A phenylalanine on a strand of the target sits amid the contacts this nanobody makes, with aliphatic side chains and a tyrosine nearby and arginines around the edges. The target is Gar1, an H/ACA RNA-protein complex component from a Hadesarchaea archaeon. All structures and binding effects here are computed, and however plausible, none has been measured.

Target sequence: MREAARKPGGRMKRVGRLLHRTTRGLVARLEAPQKLGEPLLVRGKGEVGRIFDLFGPVSRPYALIRPRKGLGEEELASLLGKELYVEGGR

Starting nanobody: QVQLQESGGGLVQAGGSLRLSCTASGRTSGIFVMGWFRQAPGKDREFVAAIDFIDGDTDNAGSVKGRFTISRDNAKNTVYLQMNSLKPEDTAVYYCAALAFDGDDDDDVNKYWGQGTQVTVSS

This is the structural model for those sequences.
Amino acid sequence: MREAARKPGGRMKRVGRLLHRTTRGLVARLEAPQKLGEPLLVRGKGEVGRIFDLFGPVSRPYALIRPRKGLGEEELASLLGKELYVEGGR
Amino acid sequence: QVQLQESGGGLVQAGGSLRLSCTASGRTSGIFVMGWFRQAPGKDREFVAAIDFIDGDTDNAGSVKGRFTISRDNAKNTVYLQMNSLKPEDTAVYYCAALAFDGDDDDDVNKYWGQGTQVTVSS
């Protein structure tokens, strides 16, 4: 399923950056309000996960992210420090 | 696991000051952010302030900016919320919260809450 990580169509809005990886999740710092369940994307890899919890100020929350199925440990490790996007036109 | 204990709440007159403390115990080495939330009667819980343990950055809600300051005492595993120029609308239960890596080899992240401490600002 590695080839399923296609580039998103349409406009993409940068919303933050991945900070940490865990065996069961990812942690990001966001720079814009987001909602639970929001898909998060990395340029060149497509969707990497979805927000399952938020912490902190609405405008700059920490996001706990459940990675999408099919990302292996090496791929998760490669995501650290990457910029995160959402699709425009929610 | 992480346990959070708030203290320092109480009754204070408008214009006064109060300092809340939150001490973390248990597996505290994995904590990477701590902060304060509050819940007033009839309202949703709202963010107040946070301090990032990795880079030292702090954030405050707009409603308390310039009046409240979050700080950390590294020696005691404690964060403080200094609340100045208090207003009746600051009346709430204040909750300490933390995000921590707390699985084997710090491979998971959990959110922890304290029990809350009441702050009442009379006018």
């Amino acid at each position: 399923m590695r080839e399923a990580a296609r580039k998103p169509g349409g406009r993409m809005k940068r919303v933050g950056r991945l900070l940490h990886r865990t065996t069961r999740g990812l942690v990001a710092r966001l720079e814009a309000p987001q909602k639970l369940g929001e898909p998060l994307l990395v340029r060149g890899k497509g969707e990497v996960g979805r927000i399952f919890d938020l912490f902190g100020p609405v405008s700059r929350p920490y996001a706990l992210i459940r990675p999408r199925k099919g990302l292996g440990e090496e791929e998760l490790a490669s995501l650290l420090g990457k910029e995160l996007y959402v699709e425009g036109g929610r | 696991q992480v346990q959070l204990q708030e203290s320092g709440g109480g009754l204070v007159q408008a214009g006064g000051s109060l300092r809340l403390s939150c001490t973390a115990s248990g597996r505290t080495s994995g904590i990477f952010v701590m902060g304060w939330f509050r819940q007033a009667p009839g309202k949703d819980r709202e963010f107040v302030a946070a301090i990032d343990f990795i880079d030292g950055d702090t954030d405050n809600a707009g409603s308390v900016k310039g009046r409240f300051t979050i700080s950390r005492d590294n020696a005691k595993n404690t964060v403080y919320l200094q609340m100045n120029s208090l207003k009746p609308e600051d009346t709430a239960v204040y909750y300490c919260a933390a995000l921590a890596f707390d699985g084997d080899d710090d491979d998971d992240v959990n959110k922890y809450w304290g029990q809350g401490t009441q702050v009442t600002v009379s006018s």

Numbering runs sequentially along each chain, without an antibody scheme. The phenylalanine is target F55, and the binder meets it with V33 in CDR1, F37 in the framework, and A97, L99 and K111 in CDR3. CDR3 also reaches the target's T22–R24 loop, while CDR2 aspartates pair with target R29 and R60. Each variant builds on the running best, initially this design, and all substitutions are in the binder.

## Variant 1

D52E+L99F+D107E is a poorer predicted binder. In the running best, D52 hydrogen-bonds to target Y62, L99 rests against F55 and Y62, and D107 makes a backbone hydrogen bond with T23. All three side chains grow, which may crowd the interface, but the variant cannot be placed reliably enough to tell.

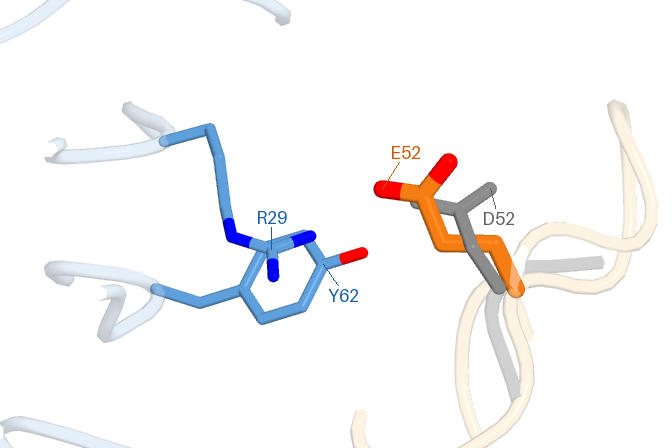
D52E near target R29 and Y62, overlaid on the earlier pose, with the old side chain gray, the new one orange and target residues blue. In every panel, a dashed line is a polar contact in that particular model; the text follows the consensus of the predictions, so the two can differ.

## Variant 2

D57R+D107E+K111L also gives a poorer predicted binder. D57R puts a positive charge where CDR2 had a salt bridge to target R60, and K111L removes the charge paired with target D53. Repulsion from R60 is plausible, but without a dependable pose no single substitution can be blamed.

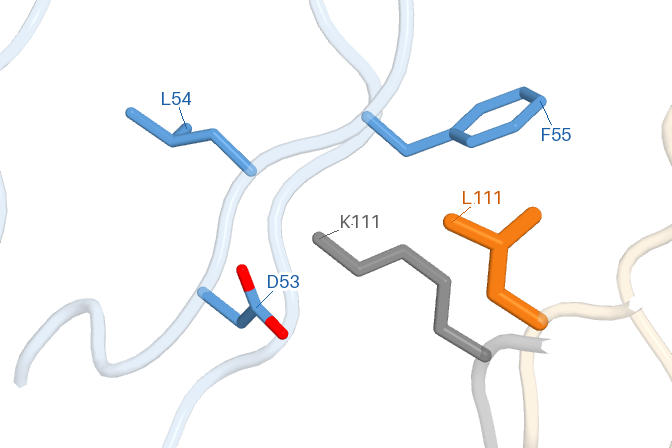
K111L beside target D53, L54 and F55.

## Variant 3

With D59T+F101M, predicted binding is about unchanged. T59 trades salt bridges to target R29 and R60 for a hydrogen bond to R29, while binder D57 gains a bridge to R29, perhaps compensating. M101 touches target H20 and T22 just as the phenylalanine did. The starting design remains the running best.

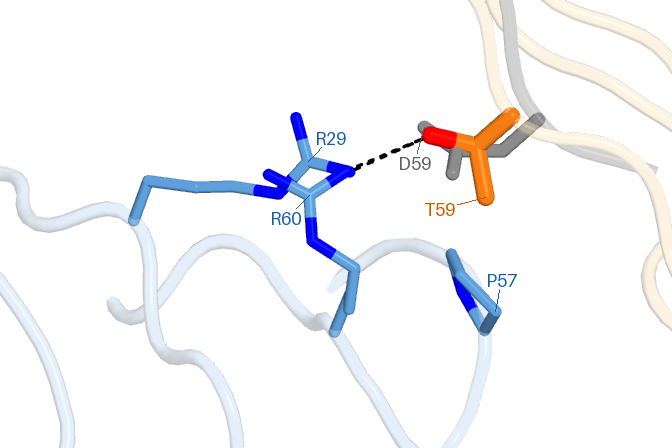
D59T among target R29, P57 and R60.

## Variant 4

L99K+K111M makes a poorer predicted binder. Both original residues lie against target F55, and K111 also bonds to D53 and the L54 backbone. No trustworthy pose emerges, though burying a lysine's charge against F55 and Y62 is a likely cost.

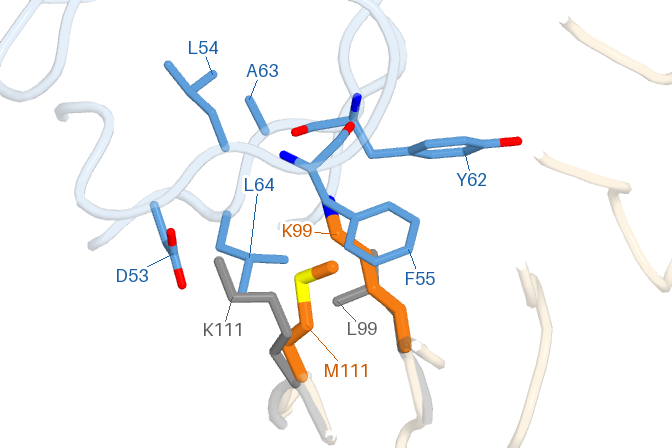
L99K+K111M overlaid on the earlier pose, near target D53, F55, Y62 and L64.

## Variant 5

The outcome of D52L+A98V+D107E is a poorer predicted binder. Leucine cannot keep D52's hydrogen bond to target Y62, and valine enlarges a residue that only grazed F55. The new contacts are uncertain. D107E recurs in three losing variants, but always in company, so it is only a suspect.

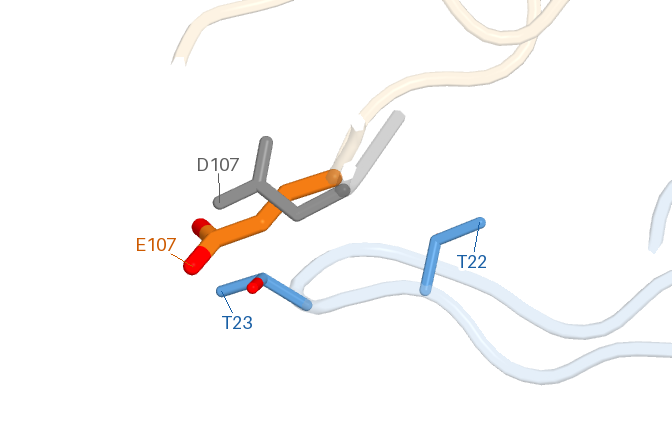
D107E overlaid on the earlier pose, beside target T22 and T23.

## Variant 6

F32H+G35N+D57I is a poorer predicted binder too. It makes the ring touching target V27 and Y62 more polar, adds a side chain at the edge of F55, and removes a charge paired with R60. Any of these could matter, and the modelled complex is too uncertain to separate them.

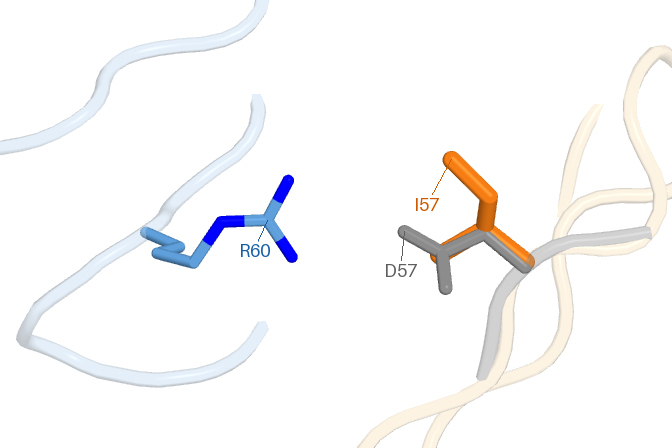
D57I overlaid on the earlier pose, next to target R60.

## Variant 7

A97I+F101Y+D108A yields a poorer predicted binder. A97 already touches target F55, so isoleucine may not fit. F101Y adds a hydroxyl near H20 and T22, and D108A gives up the salt bridge to R24. These remain guesses, since the variant finds no convincing placement.

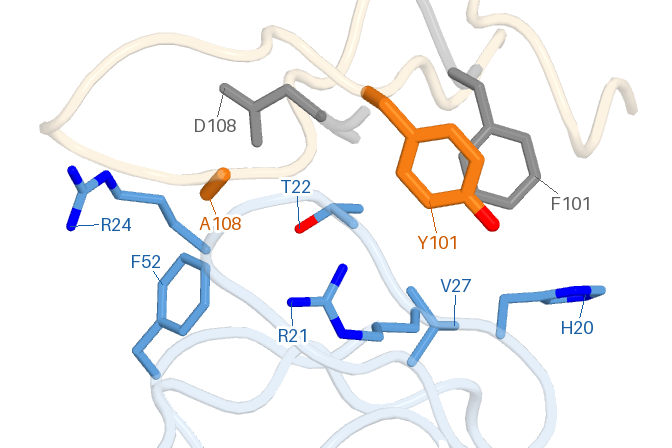
F101Y+D108A near target H20, T22 and R24.

## Variant 8

F101A+D107S+V109L is a far better predicted binder and becomes the running best. V109 touched target V27 and L64; L109 keeps these and extends to T22, G25, L26 and F52. Leucine's extra reach seems to fill a largely hydrophobic hollow.

A101 gives up most of the old ring's contact, while binder F32 now reaches target T22. S107 shifts its backbone hydrogen bonding from T23 to T22 and R24. The leucine is an attractive explanation, but the three substitutions share the credit.

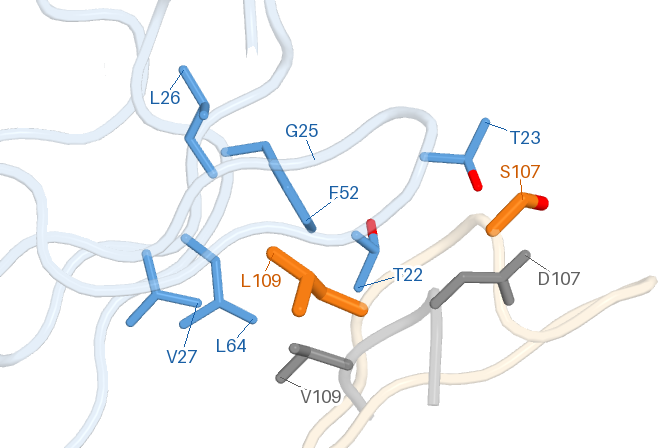
V109L+D107S with target T22, T23, G25, L26, V27, F52 and L64.

## Variant 9

L99V+K111L gives a better predicted binder, and both substitutions are carried forward. V99 loses target V27 but holds F55 and L64. L111 stays against D53 and F55, giving up lysine's salt bridge and its hydrogen bond to the L54 backbone. Elsewhere, binder A50 reaches F55 and S107 loses its backbone bonds.

Nonpolar cover for F55 may be worth more than an exposed ion pair. K111L also appears in variant 2, so a losing combination need not condemn each member.

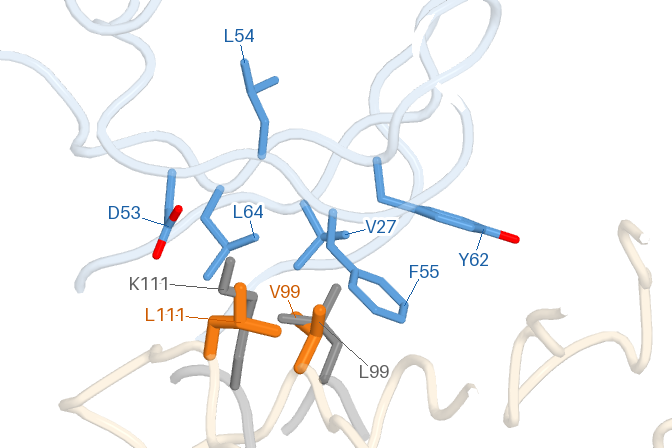
K111L+L99V around target D53, F55, Y62 and L64.

## Variant 10

With V33I+V99I, the design is a better predicted binder and takes over as the running best. Each side chain gains one carbon and keeps its branched shape. I33 retains target F55 and Y62, I99 adds Y62 to F55 and L64, and framework W113 now meets F55. Together they probably close small gaps around the aromatic rings.

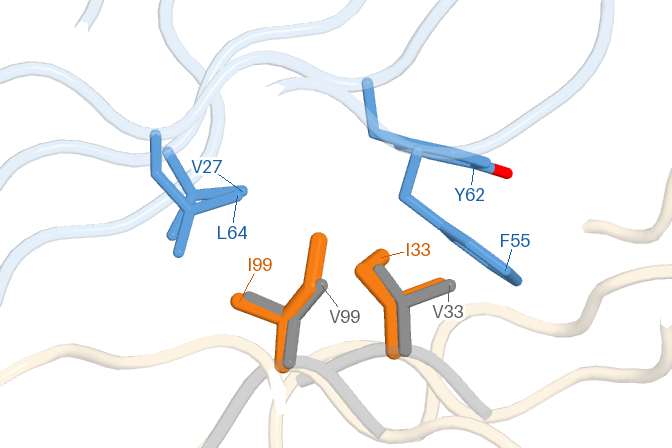
V99I+V33I against target V27, F55, Y62 and L64.

## Variant 11

G35L+D52Q+L109F is a far poorer predicted binder. In the running best, G35 skims target F55, D52 now hydrogen-bonds to H20, and L109 fills the hollow by V27, F52 and L64. Added bulk at 35 or 109 may force the surfaces apart, although no reliable pose confirms this.

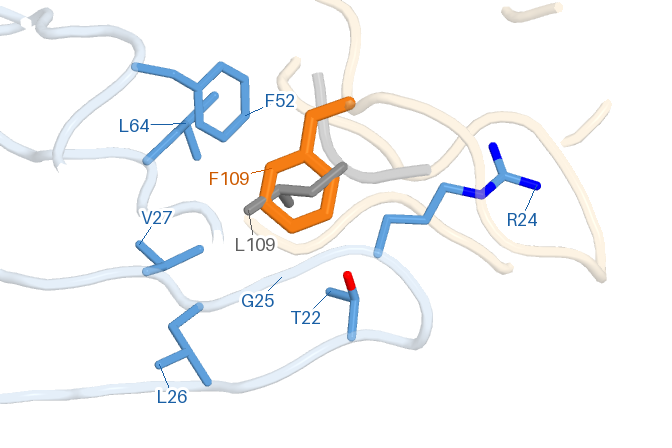
L109F amid target T22, G25, L26, V27, F52 and L64.

## Variant 12

F32T+L109Y also makes a far poorer predicted binder. Threonine removes the ring lying on target H20 and T22, while tyrosine brings a rigid ring and a hydroxyl to leucine's hollow. The placement is doubtful, so lost contact and crowding are both possible.

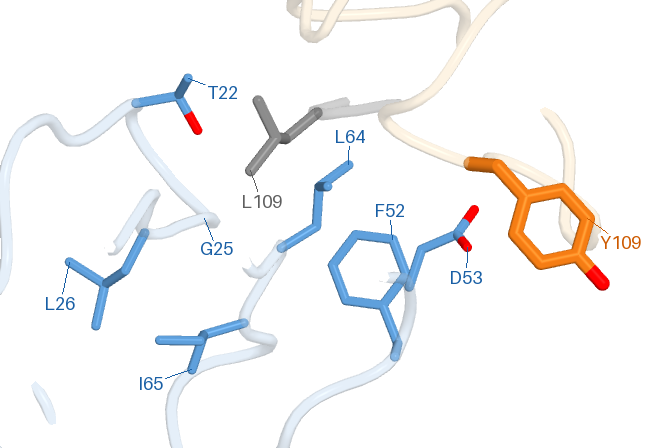
L109Y overlaid on the earlier pose, near target G25, L26, F52 and L64.

## Variant 13

From A97L+D108Y comes a far poorer predicted binder. L97 still touches target F55, and Y108 lies against R24 without aspartate's salt bridge. Binder F37, D52 and D105 lose contacts with G56, H20 and T23 respectively. Such scattered losses suggest that the binder shifts, possibly to accommodate the leucine.

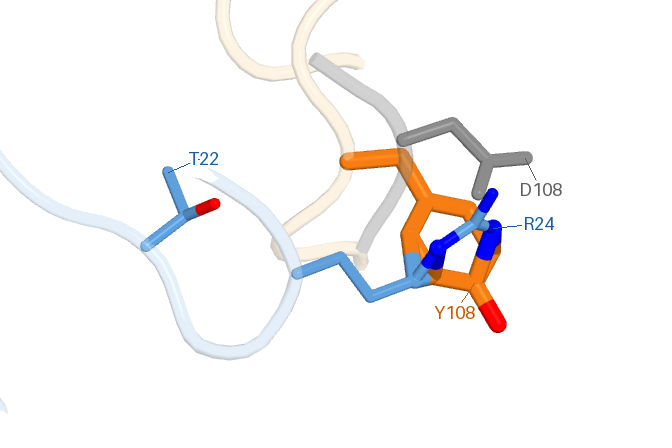
D108Y beside target T22 and R24.

## Variant 14

D108Y+L109N is a far poorer predicted binder as well. Y108 touches target R24 and R66, again without a salt bridge. N109 withdraws from the hollow and only brushes F52, as might be expected of a polar amide on a greasy surface. Binder D105 and D106 also lose backbone hydrogen bonds to T23 and T22.

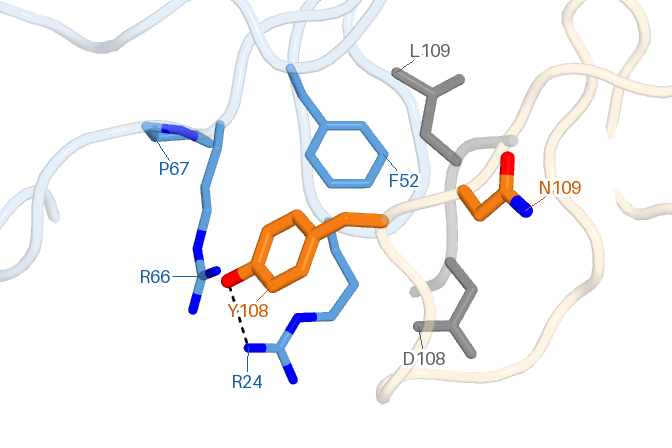
L109N+D108Y near target R24, F52 and R66, with the old binder overlaid on the new pose.

## Variant 15

I33F+G35R+L109F produces a far poorer predicted binder. Rings replace aliphatic side chains at target F55 and Y62 and in the hollow, and a long, charged residue replaces the glycine beside F55. Overpacking is a reasonable inference, though the new contacts cannot be read with confidence.

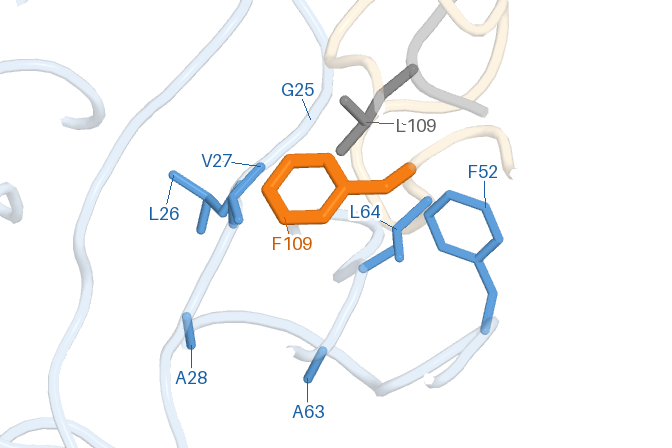
L109F overlaid on the earlier pose, among target L26, V27, F52 and L64.

## Variant 16

With G35I+I99M, the result is a far poorer predicted binder, and the pose is unresolved. Flexible methionine replaces the isoleucine fitted against target F55, Y62 and L64. Every variant that gives position 35 a side chain has lost ground, hinting that there is little room there, though none changes it alone.

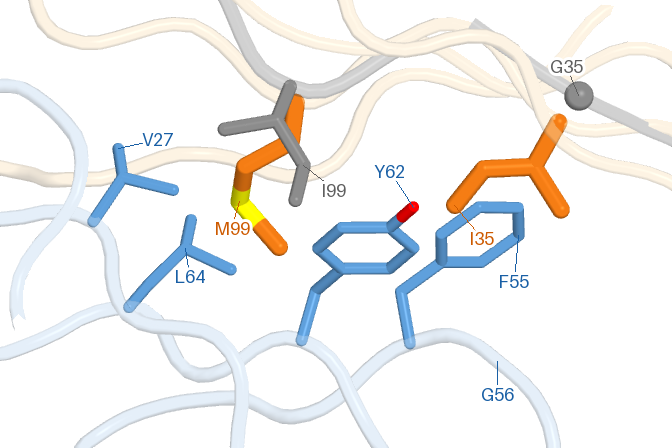
I99M+G35I overlaid on the earlier pose, around target F55, Y62 and L64.

## Variant 17

I54L+A97E is a poorer predicted binder. L54 in CDR2 keeps the contact with target H20. E97 still touches F55, but a carboxylate is probably a costly neighbor for that ring. Binder D105 and D106 lose hydrogen bonds to the T22–T23 stretch, while S107 gains one to T22.

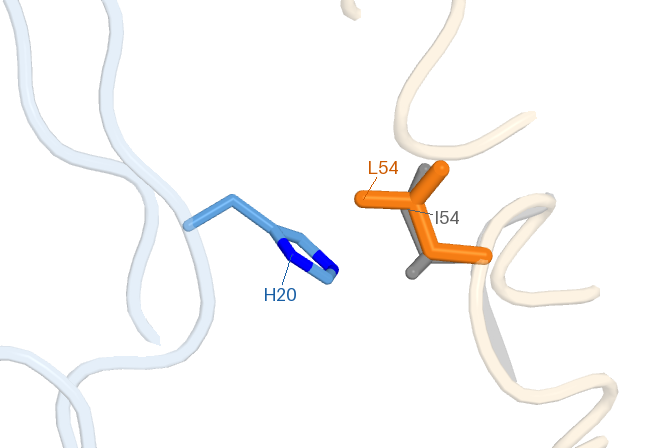
I54L beside target H20.

## Variant 18

S107E+L111F gives a far poorer predicted binder. Serine hydrogen-bonded to target R24; E107 forms a salt bridge there, plus backbone bonds to T22 and R24. However, binder D105 and D106 lose backbone bonds to the same loop, and F111 keeps F55 but loses D53. The contacts do not fully explain so large a drop, and a new salt bridge clearly guarantees nothing.

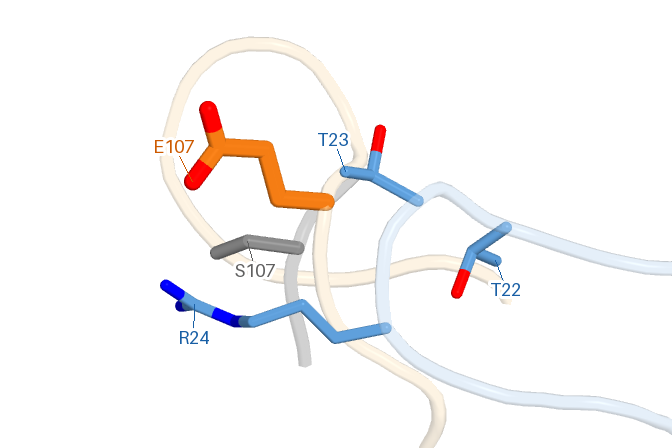
S107E with target T22, T23 and R24.

## What the target wants

The best design overall is variant 10, carrying V33I+L99I+F101A+D107S+V109L+K111L relative to the start. It is a far better predicted binder, with a confidently modelled interface.

Final sequence: QVQLQESGGGLVQAGGSLRLSCTASGRTSGIFIMGWFRQAPGKDREFVAAIDFIDGDTDNAGSVKGRFTISRDNAKNTVYLQMNSLKPEDTAVYYCAAIAADGDDDSDLNLYWGQGTQVTVSS

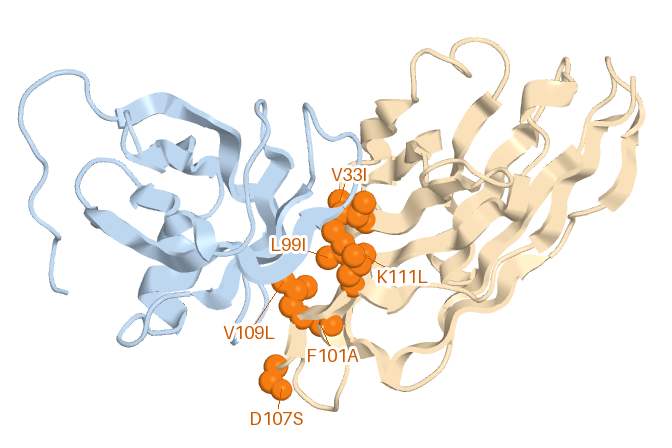
The whole final complex, with the target pale blue, the binder pale orange and side chains that differ from the start as orange spheres.

The predictions favor close, nonpolar cover for target F55 and nearby Y62 and L64: isoleucine at binder positions 33 and 99, leucine at 111, and the framework aromatics F37 and W113. They favor leucine at 109 for the hollow by V27, F52 and L64, and small residues at 35 and 97, beside F55.

At the edges, the favored design sets F32, D52 and I54 against target H20, uses D105, D106 and a small polar S107 to hydrogen-bond the T22–R24 loop, and pairs D108 with R24. D59 pairs with R29 and R60 but appears replaceable, and position 101 needs no ring.

The predictions disfavor enlarging 35 or 97, aromatic or polar residues at 109, charges at 97 or 99, glutamate at 107, and losing the acid at 108. Since every variant combines substitutions, these preferences are inferred from patterns and not established for any single position.